# Designing a nanobody against a histidine kinase

An isoleucine flanked by glycines offers a hydrophobic foothold among the acidic and polar side chains of this site. The target is a histidine kinase from an Oscillospiraceae bacterium, and the site consists mostly of strands and loops.

Target sequence: MQELSLNILDVANNSVKAGAKFVNISLNYDDKNYLKLTVSDDGSGMTKEVLSKLKDPFYTSRTTRKVGLGIPFLTLLAEQTGGYVEIESEVGIGTKIIASFDTNSIDMLPIGNLGSTASTLISGSPDVDFVFHVSRGELEFTLDSAEIKILLDGVPVSTPQVALFIEEYANDNFLQIIESK

Starting binder, a 126-residue nanobody: QVQLVESGGGPVEAGGSLRLSCAASGRDLRGYVIAWFRQAPGKEREFLSVLSWSGRPGSIADSVKGRFTMSRDPAKITVYLQMNGLKPEDTAVYYCAAFEQWPSLLSTDPDKYDDWGQGTQVTVSS

In silico complex, binder last:
């Protein structure tokens, strides 16, 4: 059994592998408890050919494989709740993925440890700026790794105590919004 | 909202070069795409070149490929258009434009761009 936060980590790592310097991860809950997940990056982008094949769960360009859990699995998870995935991409400019989930669905995965996902991304790719934004109605919280790096004044974000602080800080604020229903 | 100010235009002889600058300012530019367009008298705006804010180049118009190069100063909030081998048909008002909507198959469509500079005139004499 998986958490949505692990799939978000997988998708955001694809942005890093694409050479992104900026990755935005947004979770917005609407008044009907639909979750809109947006992951956007300024990485290398994808051709129209690659893009057209990404939603097919049987398609894989990874004959050596393995972690083909990114966009096809996100699509499966969203569609199981009655939601959808949209992808826009332009070679040289970047990629934007929007996934919609009906969080009232019995098939909805738990969000899981989103703060651990944030901490893992920030610590693992210190040269990339990550922004996490979570919102429901008027409640919102933004975690911006560039601001954290400034506050650290040269202490690396990969430092174990910093990573633990980021996870705890993020979870303390994310959960207030995610669980506010 | 991004504020954009172009500079560096002016008269130039055919075959010459100019470097246009676009100073961008805003709260957070990291999610923006910046492009150059031009508009000759009586013509519609023409897409020239596009760059992600991080400096990764995107599309470039065939009419200027090999002659125009877009770049960004990583230390400043400025993008450039280096124009070489200028021809009289390059005479136009040159605009920089920006939008915060990741990324679109229509990055060449001027209607996608929310923020525009006021333009800088380039006049190429024969």
């Amino acid at each position: 059994m998986q958490e949505l936060s692990l799939n978000i980590l997988d998708v955001a790592n694809n942005s890093v592998k694409a050479g992104a310097k900026f990755v935005n991860i947004s979770l917005n809950y609407d008044d009907k408890n639909y979750l809109k997940l947006t992951v956007s990056d300024d990485g290398s982008g994808m051709t129209k050919e690659v893009l057209s094949k990404l939603k097919d769960p049987f398609y894989t360009s990874r004959t050596t494989r393995k972690v083909g859990l990114g966009i096809p699995f996100l699509t499966l998870l969203a569609e199981q709740t009655g939601g959808y995935v949209e992808i826009e991409s332009e070679v040289g400019i970047g990629t934007k993925i929007i996934a919609s989930f009906d969080t009232n669905s019995i098939d909805m995965l738990p969000i899981g440890n989103l703060g651990s996902t944030a901490s893992t991304l920030i610590s693992g790719s210190p040269d990339v700026d990550f922004v996490f934004h979570v919102s429901r109605g008027e409640l919102e919280f933004t975690l911006d790794s560039a601001e954290i790096k400034i506050l650290l004044d040269g202490v690396p974000v990969s430092t174990p105590q910093v990573a633990l602080f980021i996870e705890e800080y993020a979870n303390d604020n994310f959960l207030q919004i995610i669980e506010s229903k | 909202q991004v504020q954009l100010v172009e500079s560096g235009g002016g008269p130039v002889e055919a075959g010459g070069s100019l470097r246009l600058s676009c100073a961008a300012s805003g709260r957070d530019l990291r999610g923006y795409v910046i492009a150059w367009f031009r508009q000759a008298p009586g013509k519609e705006r023409e897409f020239l070149s596009v760059l992600s804010w991080s400096g990764r180049p995107g599309s470039i118009a065939d009419s200027v490929k090999g002659r125009f190069t877009m770049s960004r100063d990583p230390a400043k909030i400025t993008v450039y258009l280096q124009m070489n081998g200028l021809k009289p048909e390059d005479t136009a008002v040159y605009y920089c434009a920006a939008f915060e909507q990741w990324p679109s198959l229509l990055s060449t469509d001027p209607d996608k761009y929310d923020d525009w500079g006021q333009g800088t005139q380039v006049t190429v004499s024969s």

All structures and binding effects here are computed, and none has been checked by experiment. Numbering runs sequentially along each chain, without an antibody scheme. Mutations are always in the binder, in or beside its binding loops (CDR1 to CDR3). Each trial modifies the incumbent, the best design so far, and is compared with it.

Trial 1. Leu51→Phe/Arg56→Asn changes CDR2, where Leu51 grazes target Ile93 and Arg56 hydrogen-bonds to the backbone of target Gly19, Asp42 and Gly43. The variant ranks far worse and is dropped. It has no reliable pose, possibly because asparagine is too short to reach those backbone groups.

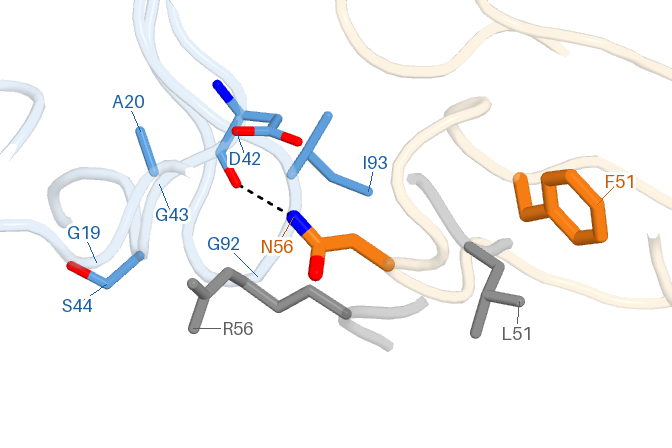
Leu51→Phe/Arg56→Asn near target Gly19, Asp42, Gly43 and Ile93, with old side chains gray, new ones orange and target residues blue. Dashes in these pictures mark polar contacts in a single prediction; only those that persist from model to model count as bonds in the text.

Trial 2. Leu51→Met/Ser104→Glu/Leu105→Trp extends into CDR3. Leu51 brushes target Ile93, Ser104 brushes target Glu88 and Glu90, and Leu105 rests against target Lys48. Predicted affinity decreases sharply, so the incumbent stays. No convincing complex forms, and a new glutamate beside two acidic residues is one plausible cause.

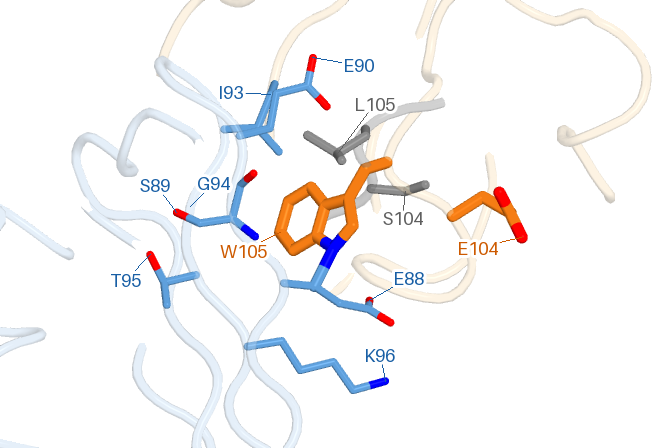
Ser104→Glu/Leu105→Trp beside target Glu88, Glu90 and Lys96.

Trial 3. Leu51→Lys/Gly58→Ala replaces two CDR2 residues that lightly touch target Ile93, with Gly58 also near target Val91. This design is predicted to bind much more weakly and is discarded. Its placement is uncertain, and such faint original contacts do not explain the loss.

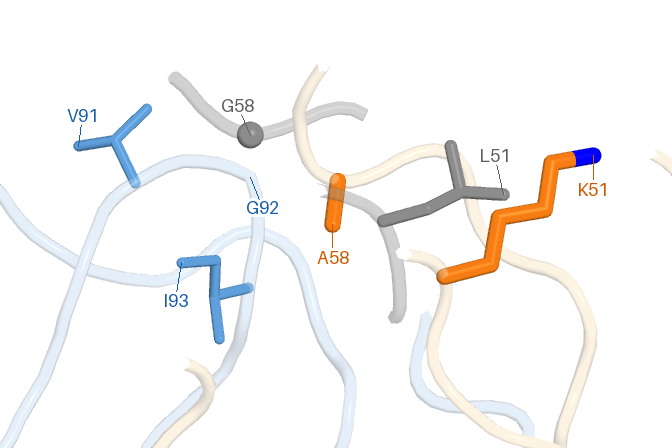
Leu51→Lys/Gly58→Ala with target Val91, Gly92 and Ile93.

Trial 4. Arg30→Phe/Val50→Lys alters two patches. In CDR1, Arg30 lies against target Phe22 and forms salt bridges with target Asp129 and Asp144, while Val50 in CDR2 meets target Ile93. The pair ranks far worse and is rejected. The pose is unresolved, perhaps because phenylalanine cannot form salt bridges and lysine brings charge to a hydrophobic contact.

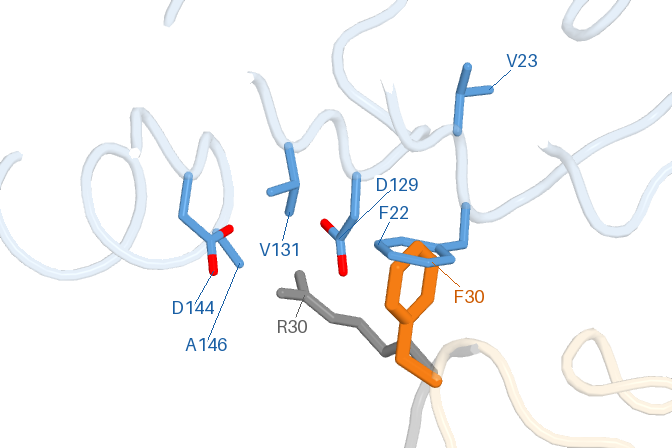
Arg30→Phe, overlaid on the earlier pose, with target Phe22, Asp129 and Asp144.

Trial 5. Trp102→Arg/Pro103→Arg changes CDR3, where Trp102 leans on target Lys96 and Pro103 on target Ser89, Gly94, Thr95 and Lys96. Predicted affinity increases, and both mutations enter the incumbent. Arg102 makes only glancing contacts, but the backbone of Arg103 hydrogen-bonds to target Lys96. Binder Leu105 also shifts from target Lys48 to Glu88, Thr95 and Lys96. Removing proline frees a backbone NH and may let the loop settle along the strand.

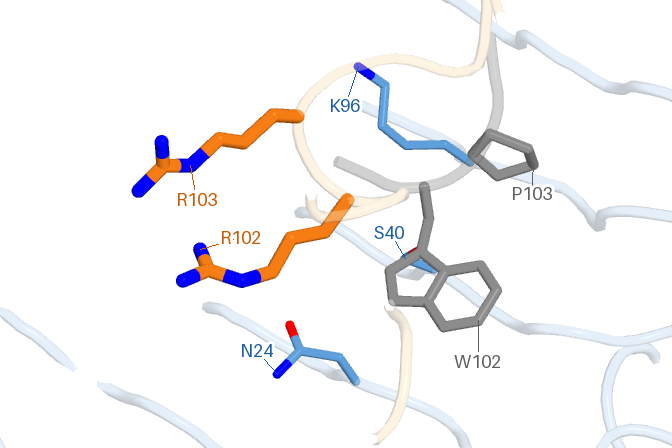
Trp102→Arg/Pro103→Arg near target Asn24, Ser40 and Lys96, with the old binder overlaid on the new pose.

Trial 6. Gly31→Asp/Leu51→Val replaces CDR1 and CDR2 residues that skim target Phe22 and Ile93, respectively. The result ranks far worse and is set aside. Asp31 now presses against Phe22, a probably poor partner for a carboxylate, while Val51 still skims Ile93. Every replacement of Leu51 so far accompanies a large loss, hinting at a structural role, although none is tested alone.

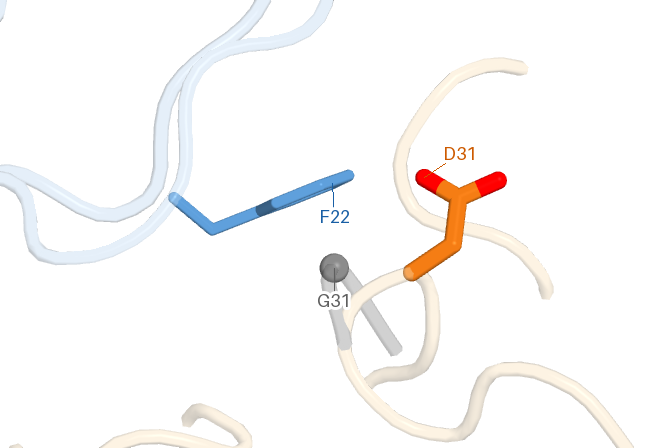
Gly31→Asp beside target Phe22.

Trial 7. Ser59→Tyr/Arg103→Thr involves two hydrogen-bonding residues: Ser59 in CDR2 bonds to target Glu90, and the Arg103 backbone to target Lys96. Predicted affinity decreases steeply, leaving the incumbent unchanged. There is no trustworthy pose. Tyrosine's bulk or threonine's branching could disturb the fit.

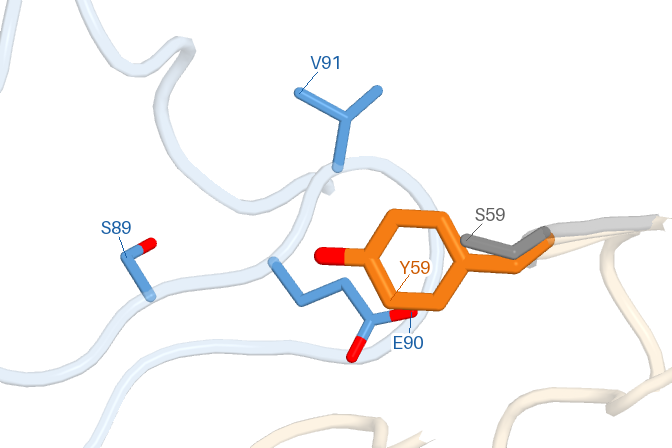
Ser59→Tyr, overlaid on the earlier pose, with target Ser89, Glu90 and Val91.

Trial 8. Arg30→Tyr/Ser107→Glu replaces the arginine paired with target Asp129 and Asp144 and a CDR3 serine hydrogen-bonded to target Glu90. The variant is predicted to bind far more weakly and is dropped. It cannot be placed reliably, and both mutations plausibly worsen the charge match with this acidic surface.

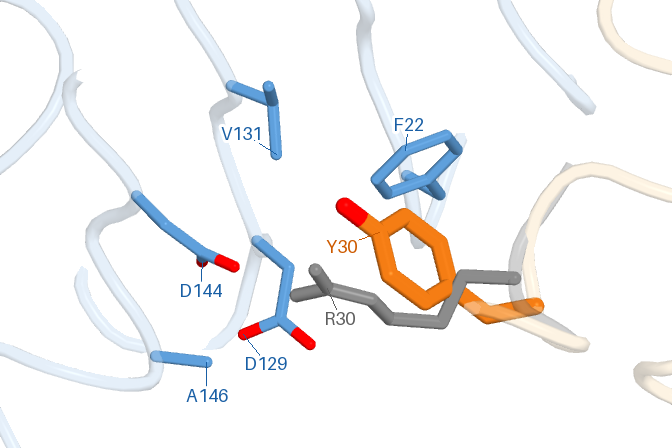
Arg30→Tyr, overlaid on the earlier pose, near target Phe22, Asp129 and Asp144.

Trial 9. Ser54→Asn/Arg56→Ala/Ser107→Asn changes residues that hydrogen-bond to the target: Ser54 to Asp42, Arg56 to the backbone of Gly19, Asp42 and Gly43, and Ser107 to Glu90. The combination ranks far worse and is not kept. No dependable pose emerges. Alanine cannot supply arginine's side-chain bonds, though either asparagine may also contribute.

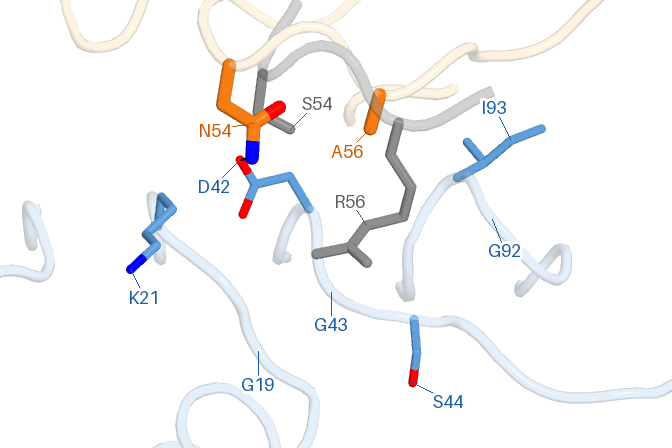
Ser54→Asn/Arg56→Ala with target Gly19, Lys21, Asp42 and Gly43.

Trial 10. Arg30→Val/Val50→Met/Leu105→His spans all three loops. Arg30 pairs with the target's aspartates, Val50 contacts target Ile93, and Leu105 lies across target Glu88, Ser89, Thr95 and Lys96. Predicted affinity decreases greatly, and the incumbent stands. The new contacts are uncertain, but this is another loss involving Arg30, suggesting that its salt bridges matter.

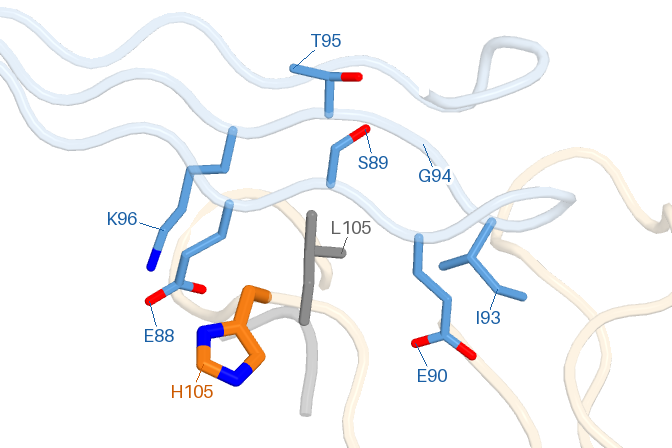
Leu105→His, overlaid on the earlier pose, with target Glu88, Ser89, Thr95 and Lys96.

Trial 11. Glu100→Asp/Gln101→Leu modifies CDR3. Glu100 has no persistent target contact, whereas Gln101 hydrogen-bonds to the backbone of target Asp41 and touches Asp42. The design ranks better and becomes the incumbent. Leu101 fits against target Ser40, Asp41 and Asp42, and binder Arg102 gains contact with target Phe22. Broader packing may outweigh the lost hydrogen bond, although Asp100 could help indirectly.

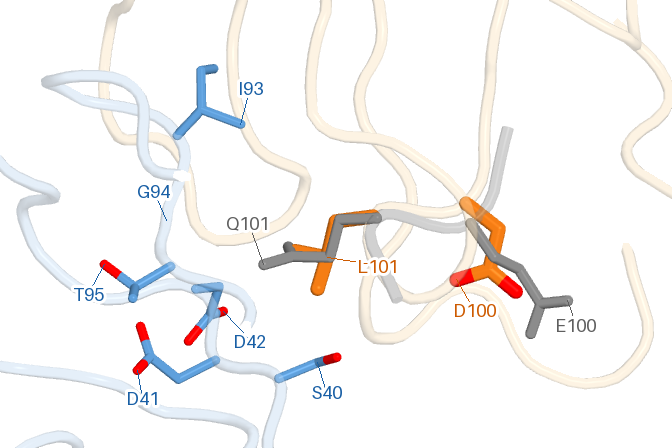
Glu100→Asp/Gln101→Leu near target Ser40, Asp41 and Asp42.

Trial 12. Ser54→Tyr/Pro57→Gly changes two light CDR2 contacts, Ser54 with target Lys21 and Asp42, and Pro57 with target Val91 and Gly92. It ranks far worse and is discarded. Tyr54 meets target Lys21 and Phe22 and hydrogen-bonds to Asp129, but binder Arg56 and Ser59 lose their bonds to target Gly43 and Glu90. The larger ring or flexible glycine may unsettle the loop, so a local gain can carry costs elsewhere.

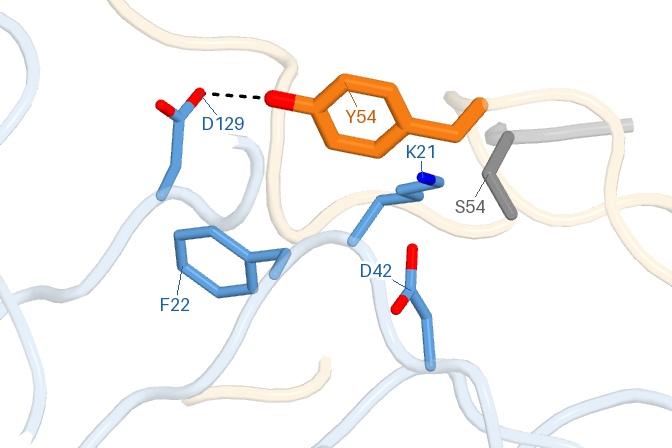
Ser54→Tyr with target Lys21, Phe22, Asp42 and Asp129.

Trial 13. Arg103→Ser/Leu106→Ser shortens two CDR3 side chains. Arg103 bonds through its backbone to target Lys96, and Leu106 grazes target Glu90. The variant is predicted to bind more tightly, and both serines are kept. The backbone bond survives, so it does not require arginine. Binder Leu105 adds contact with target Gly94, while binder Ser59 loses its bond to Glu90. These shifts do not clearly explain the gain.

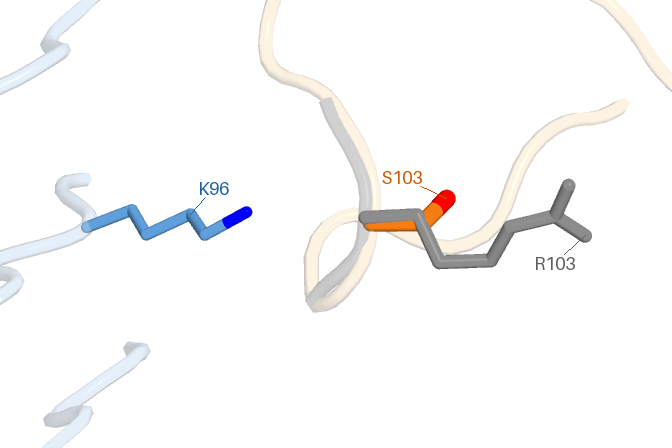
Arg103→Ser beside target Lys96.

Trial 14. Ser52→Leu/Phe99→Leu/Leu105→Val changes CDR2 and CDR3. Ser52 touches target Ile93, Phe99 has no lasting target contact, and Leu105 covers target Glu88, Gly94, Thr95 and Lys96. Predicted affinity increases, giving a new incumbent. Leu52 spans target Asp42 and Ile93, and Val105 trades target Lys96 for Ser89. Binder Leu101 and Ser104 gain hydrogen bonds to target Ser40 and Glu88, while binder Arg56 swaps target Gly19 for Gly92. Redistributing bulk may seat the loops better, but no single mutation can be credited.

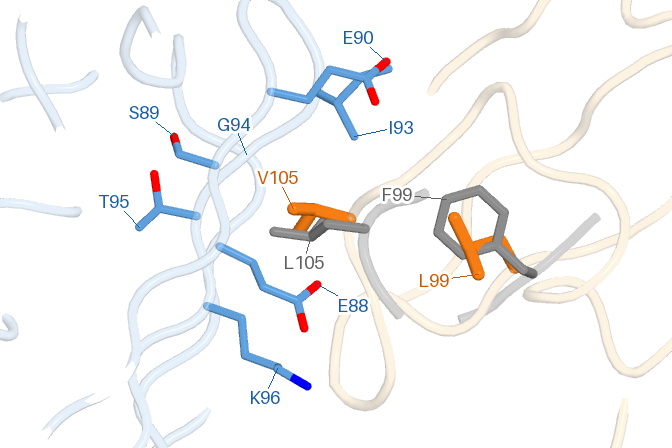
Phe99→Leu/Leu105→Val with target Glu88, Ser89, Gly94 and Thr95.

Trial 15. Arg102→Trp/Val105→Leu restores two starting residues. Arg102 rests on target Asn24, and Val105 on target Glu88, Ser89, Gly94 and Thr95. The design ranks far worse and is rejected. Trp102 contacts target Phe22, Asn24 and Ser40, and both new residues reach target Lys96, but binder Leu101 and Ser104 lose their hydrogen bonds. The extra bulk probably displaces neighboring parts of CDR3.

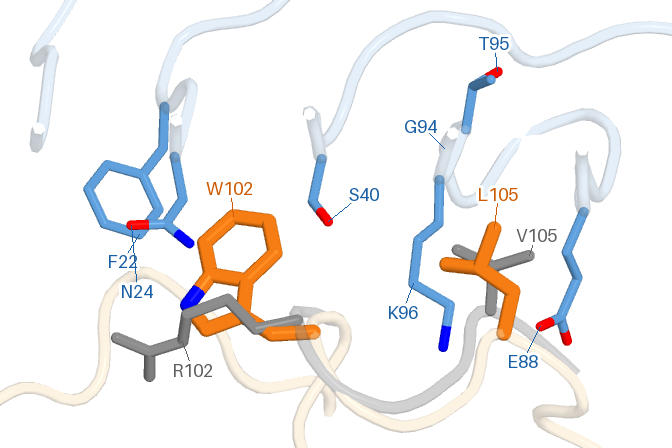
Arg102→Trp/Val105→Leu near target Phe22, Asn24, Ser40, Glu88 and Lys96.

The best design comes from trial 14. It ranks far better than the start, has a confidently modeled interface, and carries Ser52→Leu/Phe99→Leu/Glu100→Asp/Gln101→Leu/Trp102→Arg/Pro103→Ser/Leu105→Val/Leu106→Ser.

Final sequence: QVQLVESGGGPVEAGGSLRLSCAASGRDLRGYVIAWFRQAPGKEREFLSVLLWSGRPGSIADSVKGRFTMSRDPAKITVYLQMNGLKPEDTAVYYCAALDLRSSVSSTDPDKYDDWGQGTQVTVSS

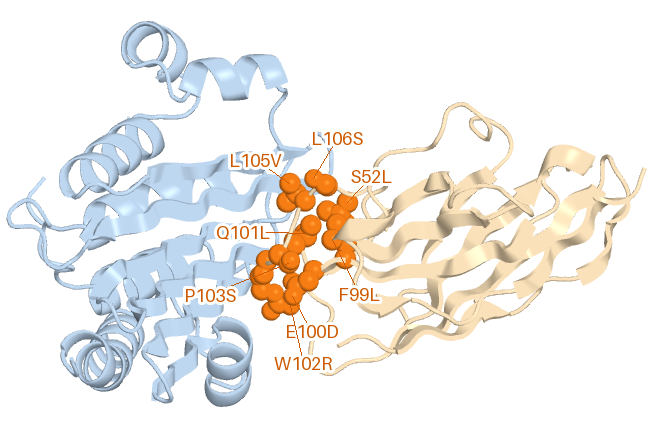
The final complex, with the target pale blue, the binder pale orange and side chains that differ from the start as orange spheres.

Because mutations always come in groups, preferences at single positions remain inferences. The predictions favor keeping two binder arginines: Arg30 for target Asp129 and Asp144, and Arg56 for the backbone of target Asp42, Gly43 and Gly92. They also favor aliphatic packing, with binder Leu52 on target Ile93, Leu101 on target Asp42, and compact Val105 across target Glu88, Ser89, Gly94 and Thr95.

In CDR3, small polar residues suit the modeled hydrogen bonds: the Ser103 backbone to target Lys96, Ser104 to target Glu88, and Ser107 to target Glu90. The predictions disfavor acidic side chains facing those glutamates, replacement of binder Leu51, and bulky residues that gain contacts at the expense of their neighbors' hydrogen bonds.